# Designing a minibinder against an ArsR family regulator

An arginine stands out on one helix of the target, a long, positively charged side chain among small, nonpolar and acidic neighbours. The target is a bacterial DNA-binding transcriptional regulator of the ArsR family, and the binder is an 88-residue helical miniprotein.

Target sequence: MTPSLSAPTEVGGLHRCAEQGPEESRPAEARDRLLRAEEASRLADLFRLLGDPTRAQLLYALLESGELCVCDLASVVEVTDTAVSHALRLLRTAGIVTSRRSGRMIYYRLADAHVRMLLDLSREHLRHELPRHEHFTAYPVEGA

Starting binder: SAMERYLGFLERMMQKMERFSRSRSRMIRDAVRAGDREFAGALMADLRQHHALMLDFLSQGRARVAAAGSPAGVRFVDRLLRRLEALQ

Folding the sequences together gives this model.
């Protein structure tokens, strides 16, 4: 009678996971490195903020030029000064851009190296439109 | 090959770093000439931060290439690391 029952297969999926030693260490390692809820919320807010085509264009204009005022940004992206000012306020409040006053002008630039690296990596990712991940999957043969 | 594409990716990231370094160096010189010490200092700190981030990024790339068993790839990344060091 002991079935064993299919042993491991008792009634709940939980018991099946206990049959494999490696599975127990992998979940524990994942839990140790899990983002805290507050960090996950802030990260989600960051990506929601970056998930707008106009704000993306503004950020890449700043990446290429280094520093621009509202009027130059509006001209480059071809939107109104009011739309640029609104977007810059959101980006500055989130710590993605920073500003300085010089005379009567206010100039904006990307806030730090992490923001610049994120934008550069994102653009490089778009160059590789294949579905394969660079660090998880071996790439297919050349020329395919 | 996948290795060639990865090395090309690292090369393009280094080229972006070189462009950034030149642009910030010009901005720093202009800020110093204008007497704007606070801005020049902020720009210098930002450039140092970016250099450190890029160094870490390329060092991780070197380790990945070495683990894949490509000595020529390791030499390629070592050249990128020397280019980064020269931007100091």
């Amino acid at each position: 009678m002991t079935p064993s029952l299919s042993a491991p297969t008792e009634v709940g999926g939980l018991h099946r996971c206990a049959e494999q030693g490696p599975e127990e260490s992998r979940p524990a390692e994942a839990r140790d490195r899990l983002l805290r809820a507050e960090e996950a919320s802030r990260l989600a807010d960051l990506f929601r903020l970056l998930g707008d085509p106009t704000r993306a264009q503004l950020l890449y204009a700043l990446l290429e030029s280094g520093e621009l005022c509202v009027c130059d940004l509006a001209s480059v992206v071809e939107v109104t000064d009011t739309a640029v000012s609104h977007a810059l306020r959101l980006l500055r409040t989130a710590g993605i851009v920073t500003s300085r006053r010089s005379g009567r002008m206010i100039y904006y630039r990307l806030a730090d190296a992490h923001v610049r690296m994120l934008l550069d990596l994102s653009r490089e990712h778009l160059r590789h439109e294949l579905p394969r991940h660079e660090h998880f999957t071996a790439y297919p043969v050349e020329g395919a | 090959s996948a290795m060639e594409r990865y090395l090309g990716f690292l090369e393009r990231m280094m080229q972006k770093m070189e462009r950034f370094s030149r642009s910030r160096s010009r901005m720093i010189r202009d800020a110093v000439r204008a007497g704007d010490r606070e801005f020049a200092g902020a720009l210098m700190a930002d450039l140092r931060q970016h250099h450190a981030l890029m160094l870490d990024f390329l060092s991780q790339g070197r380790a990945r290439v070495a683990a894949a068993g490509s000595p020529a790839g390791v030499r390629f990344v070592d050249r990128l690391l020397r280019r980064l060091e020269a931007l100091q």

That arginine is the target's Arg116. At the start, the binder's Phe20 and His50 lie against it and Asp46 forms a salt bridge with it. The binder's first two helices also cover the nearby target residues Ala113, His114, Met117, Asp120, Leu121 and Glu124, and reach Arg100 and Arg109 on the target's strands.

Nothing here is measured in a lab: the structures are computed, and each effect is judged by how a prediction model rates the interface. Every step edits the best design so far, called the template, and is compared with it.

## Step 1: p.Phe39Met

The edit p.Phe39Met ranks lower, so the template stays. Phe39, on the binder's second helix, rests against the target's Arg100 and Arg109. The variant cannot be placed on the target with confidence, so its contacts are unknown. A flat aromatic ring may suit these arginines better than a flexible methionine does.

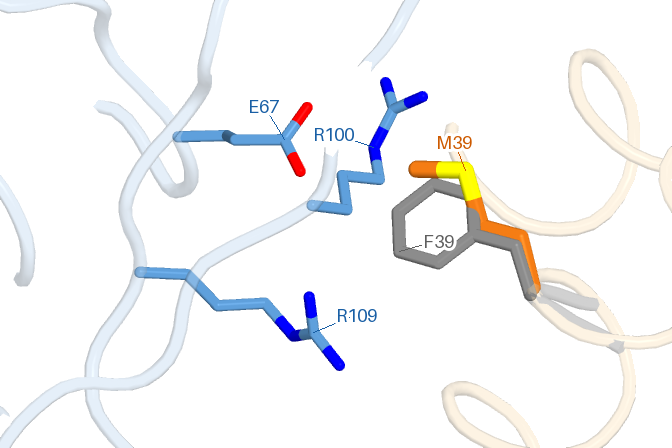
The edit p.Phe39Met, laid onto the template's pose near target Glu67, Arg100 and Arg109, with the old side chain gray, the new one orange and target residues blue. These views use one predicted model apiece and draw its polar contacts as dashes; the text counts only contacts that most of the models share.

## Step 2: p.Ser23Met

A large predicted gain comes with p.Ser23Met, and this variant becomes the template. Ser23, on the first helix, has no lasting contact with the target. Methionine reaches the target's Ser65 and Gly66, where a helix runs into a loop. These small residues leave backbone exposed, and a long nonpolar side chain probably helps by covering it.

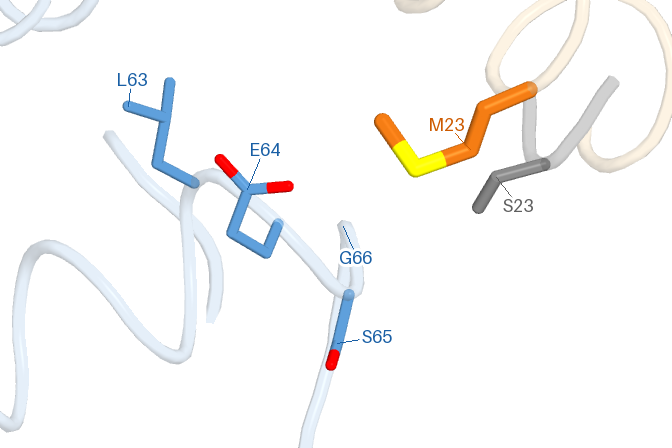
The edit p.Ser23Met beside target Leu63, Glu64, Ser65 and Gly66.

## Step 3: p.Phe9Met

The edit p.Phe9Met is predicted to be harmless but brings no advantage, and it is not kept. On the first helix, Phe9 touches the target's Leu121 and Glu124, while methionine retains only Glu124. Elsewhere, binder Arg5 meets target His128 and binder Met54 meets target Met117, which may offset the lost contact.

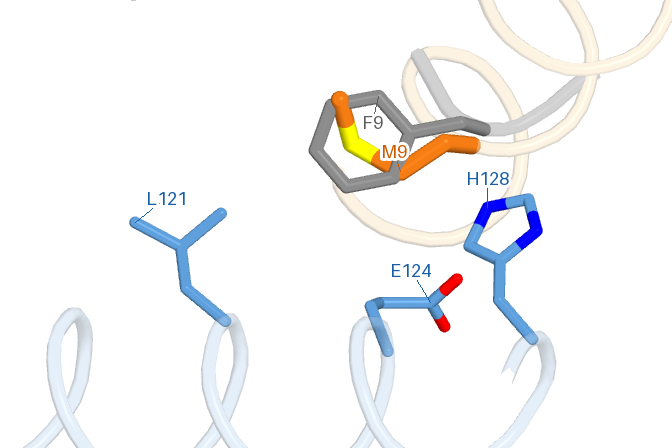
The edit p.Phe9Met with target Leu121, Glu124 and His128.

## Step 4: p.Arg24Glu and p.Phe39Asp

Together, p.Arg24Glu and p.Phe39Asp rank far lower and are dropped. Arg24, on the first helix, sits near the like charges of target Arg109 and Arg116. Glutamate turns that into a salt bridge with Arg109, but the binder shifts, and Asp39 only grazes target Arg100. Given step 1, losing the ring is a plausible cause, though the two edits cannot be separated.

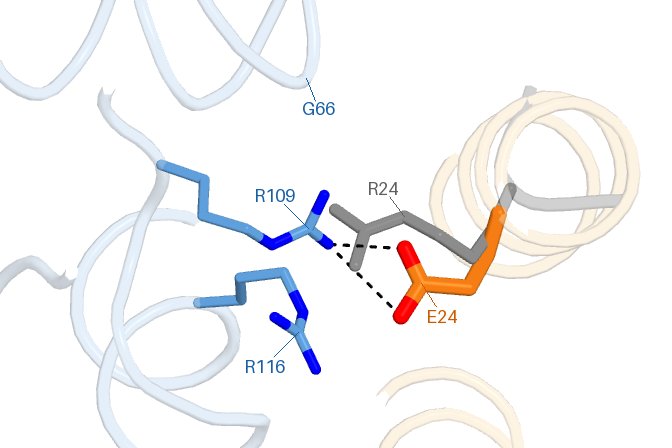
The edit p.Arg24Glu near target Gly66, Arg109 and Arg116.

## Step 5: p.Arg5Lys

With p.Arg5Lys the ranking is essentially unchanged, and the template stands. Arg5, early in the first helix, lies against Tyr139 in the target's tail. Lysine keeps the positive charge but holds no steady contact, which suggests that this peripheral interaction contributes little.

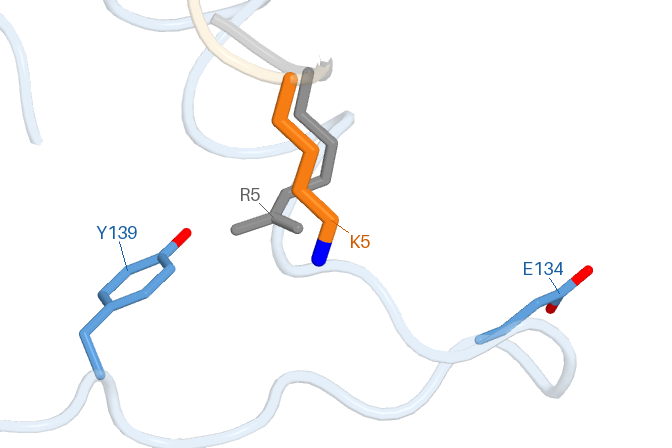
The edit p.Arg5Lys with target Glu134 and Tyr139.

## Step 6: p.Met23Thr and p.Asp46Glu

The pair p.Met23Thr and p.Asp46Glu is predicted to be very damaging and is set aside. Short, branched threonine only brushes target Glu64, Ser65 and Gly66, where methionine fits closely against the last two. On the second helix, Glu46 pairs with target Arg109 instead of Arg116, and the binder moves. Lost reach at position 23 would agree with step 2, but this step does not isolate it.

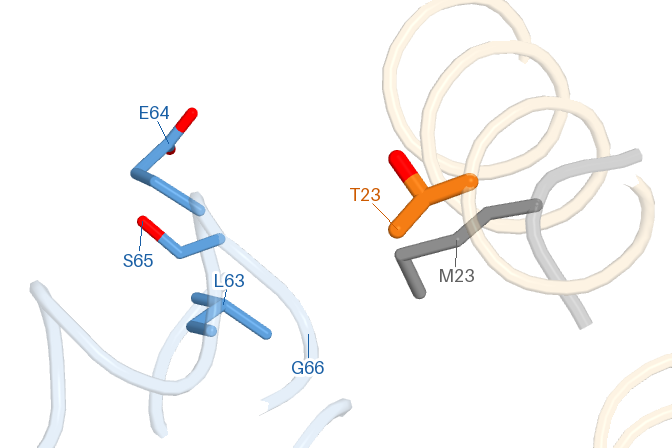
The edit p.Met23Thr beside target Leu63, Glu64, Ser65 and Gly66.

## Step 7: p.Phe20Trp

The p.Phe20Trp variant is a poorer predicted binder, so Phe20 remains. Both rings lie against the target's Arg116 from the first helix, and the contacts alone do not explain the loss. The binder does shift, perhaps because the larger indole cannot fit in the same arrangement.

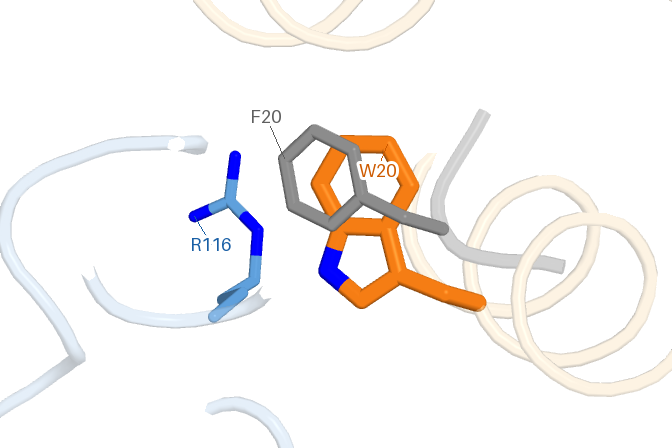
The edit p.Phe20Trp with target Arg116.

## Step 8: p.Phe39Ala and p.Leu53Ala

Combining p.Phe39Ala with p.Leu53Ala gives a large predicted loss, and neither is kept. In the template, Phe39 covers target Arg100 and Arg109, while Leu53, further along the second helix, nestles against target Ala113, His114 and Met117. The variant has no reliable modelled placement. Cutting both side chains to a methyl group likely removes too much packing, with each edit's share unknown.

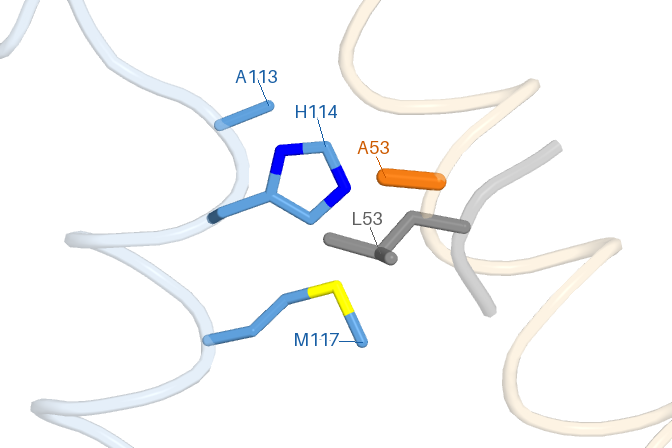
The edit p.Leu53Ala with target Ala113, His114 and Met117.

## Step 9: p.Arg24Tyr and p.Asp36Glu

The variant with p.Arg24Tyr and p.Asp36Glu ranks higher and takes over as the template. Neutral Tyr24 only skims target Arg109 and Arg116, and no longer brings a positive charge near them. In the binder's loop, Asp36 hardly reaches target Arg100, whereas the longer glutamate forms a salt bridge with it and a hydrogen bond to target Ser102. Binder Met27 loses touch with target Glu67. Less repulsion, the new bonds or both could explain the gain.

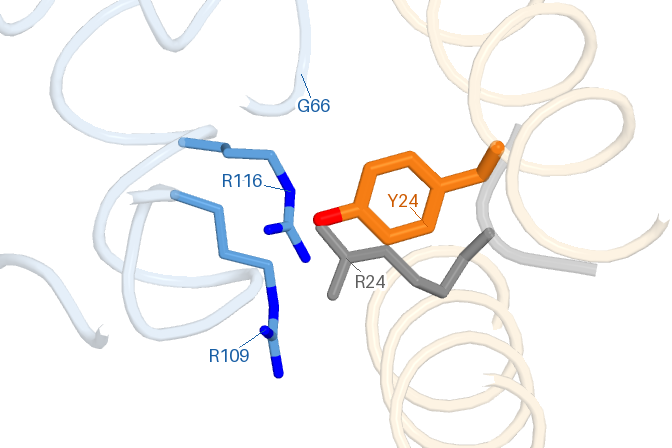
The edit p.Arg24Tyr near target Gly66, Arg109 and Arg116.

## Step 10: p.Leu7Ile

The edit p.Leu7Ile is predicted to be tolerated, with no gain, so the template is unchanged. Leu7, on the first helix, makes only glancing contact with the target's Val141, and isoleucine makes none that lasts. Exchanging similar nonpolar residues at the interface's edge appears to matter little.

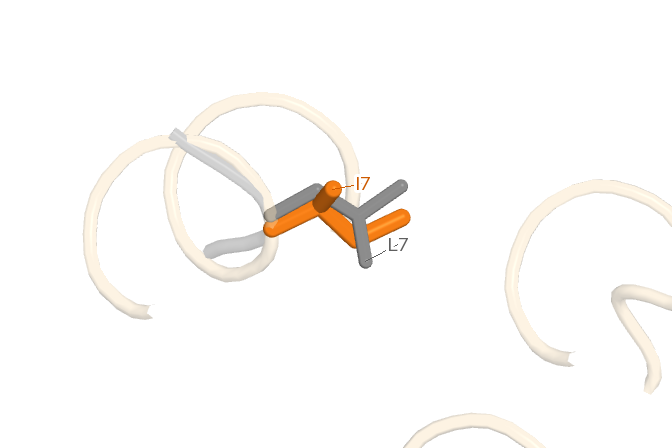
The edit p.Leu7Ile, with the old binder laid onto the new pose and no target residue close enough to draw.

## Step 11: p.Ser1Asp

The ranking stays about level with p.Ser1Asp, which is not carried forward. Neither serine nor aspartate at the binder's N-terminus holds a contact with the target, so the added negative charge apparently finds no steady partner.

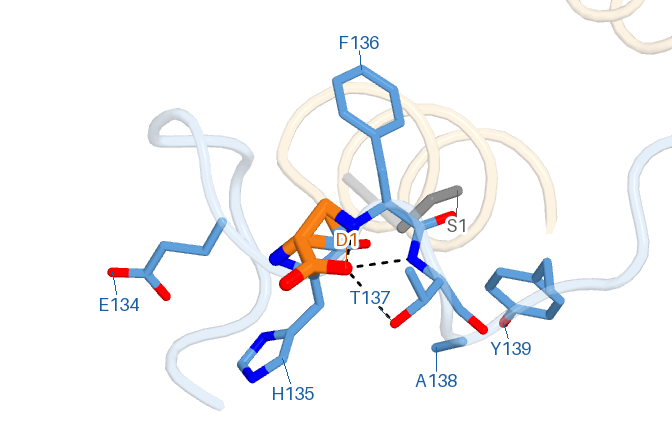
The edit p.Ser1Asp with the target's tail from Glu134 to Tyr139.

## Step 12: p.Glu4Trp and p.Leu53His

Made together, p.Glu4Trp and p.Leu53His are predicted to be very harmful and are discarded. Glu4, on the first helix, touches target Val141, but tryptophan does not settle on the target. His53 stays against target Ala113 and His114 and hydrogen-bonds to the latter, yet loses Met117. Binder Arg12 also leaves target Arg127 for a salt bridge and backbone hydrogen bond with Glu129. The new bonds may be poor compensation for leucine's nonpolar packing, although Trp4 could also contribute.

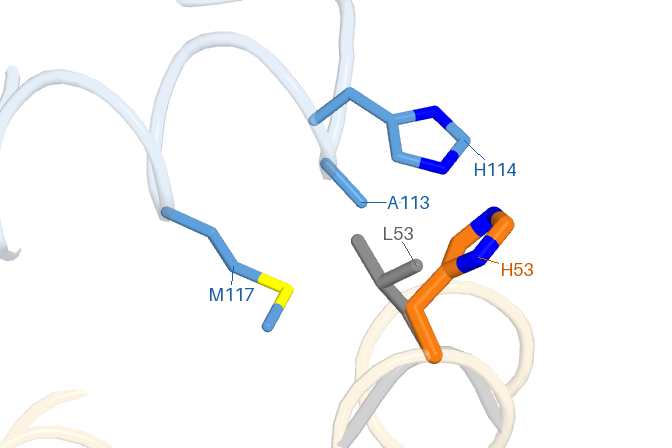
The edit p.Leu53His with target Ala113, His114 and Met117, the old binder laid onto the new pose.

## Step 13: p.Met13Arg

On its own, p.Met13Arg ranks far lower, and the template keeps its methionine. From the first helix, Met13 fits against target Met117, Asp120 and Leu121. With arginine, the model finds no trustworthy arrangement of the complex. Despite the acidic residue nearby, this spot is largely nonpolar, and burying a charge there is probably costly.

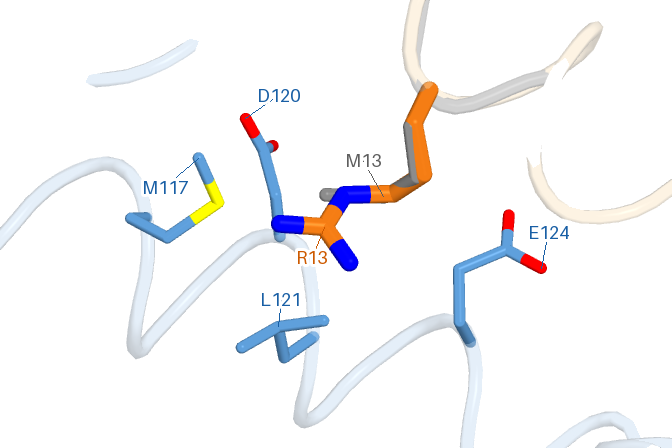
The edit p.Met13Arg, laid onto the template's pose with target Met117, Asp120, Leu121 and Glu124.

## Step 14: p.Arg12Asn

A predicted loss follows p.Arg12Asn, so it is not adopted. Arg12, on the first helix, forms a salt bridge with target Glu124 and lies against Arg127 despite their like charges. Asparagine still touches Glu124 and hydrogen-bonds to it, but loses the charge pairing and the Arg127 contact. The salt bridge seems worth more than relief from that repulsion.

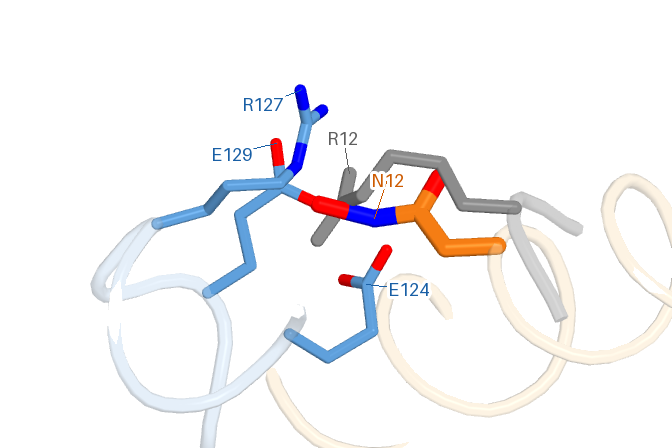
The edit p.Arg12Asn with target Glu124, Arg127 and Glu129.

## Step 15: p.Tyr24Gln

The p.Tyr24Gln variant ranks about even with the template, which retains Tyr24. Glutamine gives up tyrosine's faint contact with target Arg109 and Arg116, the binder shifts, and binder Met27 regains target Glu67. The ring therefore looks dispensable. If position 24 contributes to the gain in step 9, it more likely does so by shedding arginine's charge.

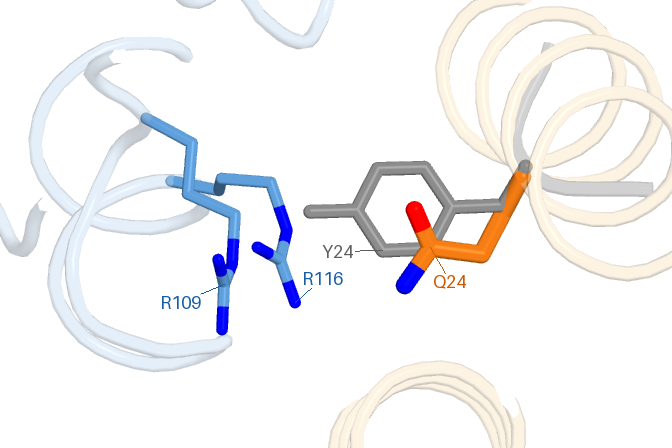
The edit p.Tyr24Gln near target Arg109 and Arg116.

## Step 16: p.Leu7Gly and p.Leu53Lys

With p.Leu7Gly and p.Leu53Lys, the design is a much poorer predicted binder, and both are dropped. Gly7 loses a marginal contact with target Val141 and may loosen the first helix. Lys53, like histidine before it, touches target Ala113 and His114 and hydrogen-bonds to His114, but misses Met117. The recurring pattern suggests a need for nonpolar bulk at position 53, though every variant there carries a second edit.

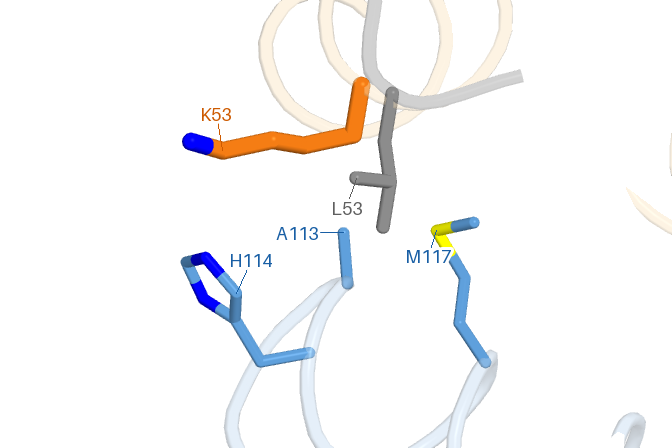
The edit p.Leu53Lys with target Ala113, His114 and Met117.

## Step 17: p.Asp46Glu

Alone, p.Asp46Glu is predicted to be advantageous and gives the new template. Asp46 forms a salt bridge with target Arg116. The longer glutamate bridges to Arg109 instead, rests on Ala111 and hydrogen-bonds to Arg116 through its backbone. Binder Phe39 gains contact with target Arg109, while binder Arg12 comes away from target Arg127. The extra reach probably ties the second helix more closely to the target's strand. This also points to Thr23 as the likelier cause of the loss in step 6, although the template there differs.

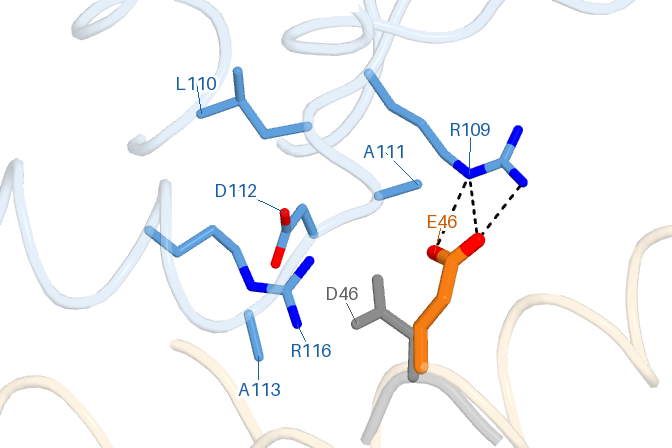
The edit p.Asp46Glu with target Arg109, Ala111, Ala113 and Arg116.

## The resulting design

The best design overall carries p.Ser23Met, p.Arg24Tyr, p.Asp36Glu and p.Asp46Glu. It ranks far higher than the starting binder, and its interface is predicted with confidence.

Final binder: SAMERYLGFLERMMQKMERFSRMYSRMIRDAVRAGEREFAGALMAELRQHHALMLDFLSQGRARVAAAGSPAGVRFVDRLLRRLEALQ

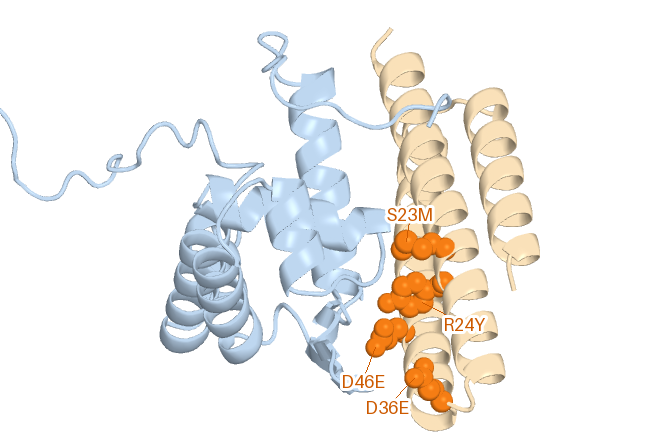
The whole final complex, with the target pale blue, the binder pale orange and side chains that differ from the start as orange spheres.

## What this target wants from a binder

The predictions favor nonpolar side chains over the target's helical patch of Ala113, His114, Met117 and Leu121. Binder Met13 and Leu53 supply them, flanked by Phe9 and Phe57. A long side chain such as Met23 is favored against target Ser65 and Gly66. Phenylalanine is the preferred choice tried at binder position 20, against target Arg116, and at position 39, against target Arg100 and Arg109.

Around this core, the predictions favor opposite charges with enough reach: binder Arg12 for target Glu124, Glu46 for target Arg109 and probably Glu36 for target Arg100. A neutral residue serves at binder position 24, and the edits tried singly at positions 1, 5, 7 and 9 make little difference.

They argue against arginine at binder position 13, a short side chain at 23, tryptophan at 20 and removal of the ring at 39. Small or polar residues at 53 also look unfavorable, on less direct evidence. In these models, a new salt bridge or hydrogen bond does not rescue a variant that also gives up close packing at 23, 39 or 53.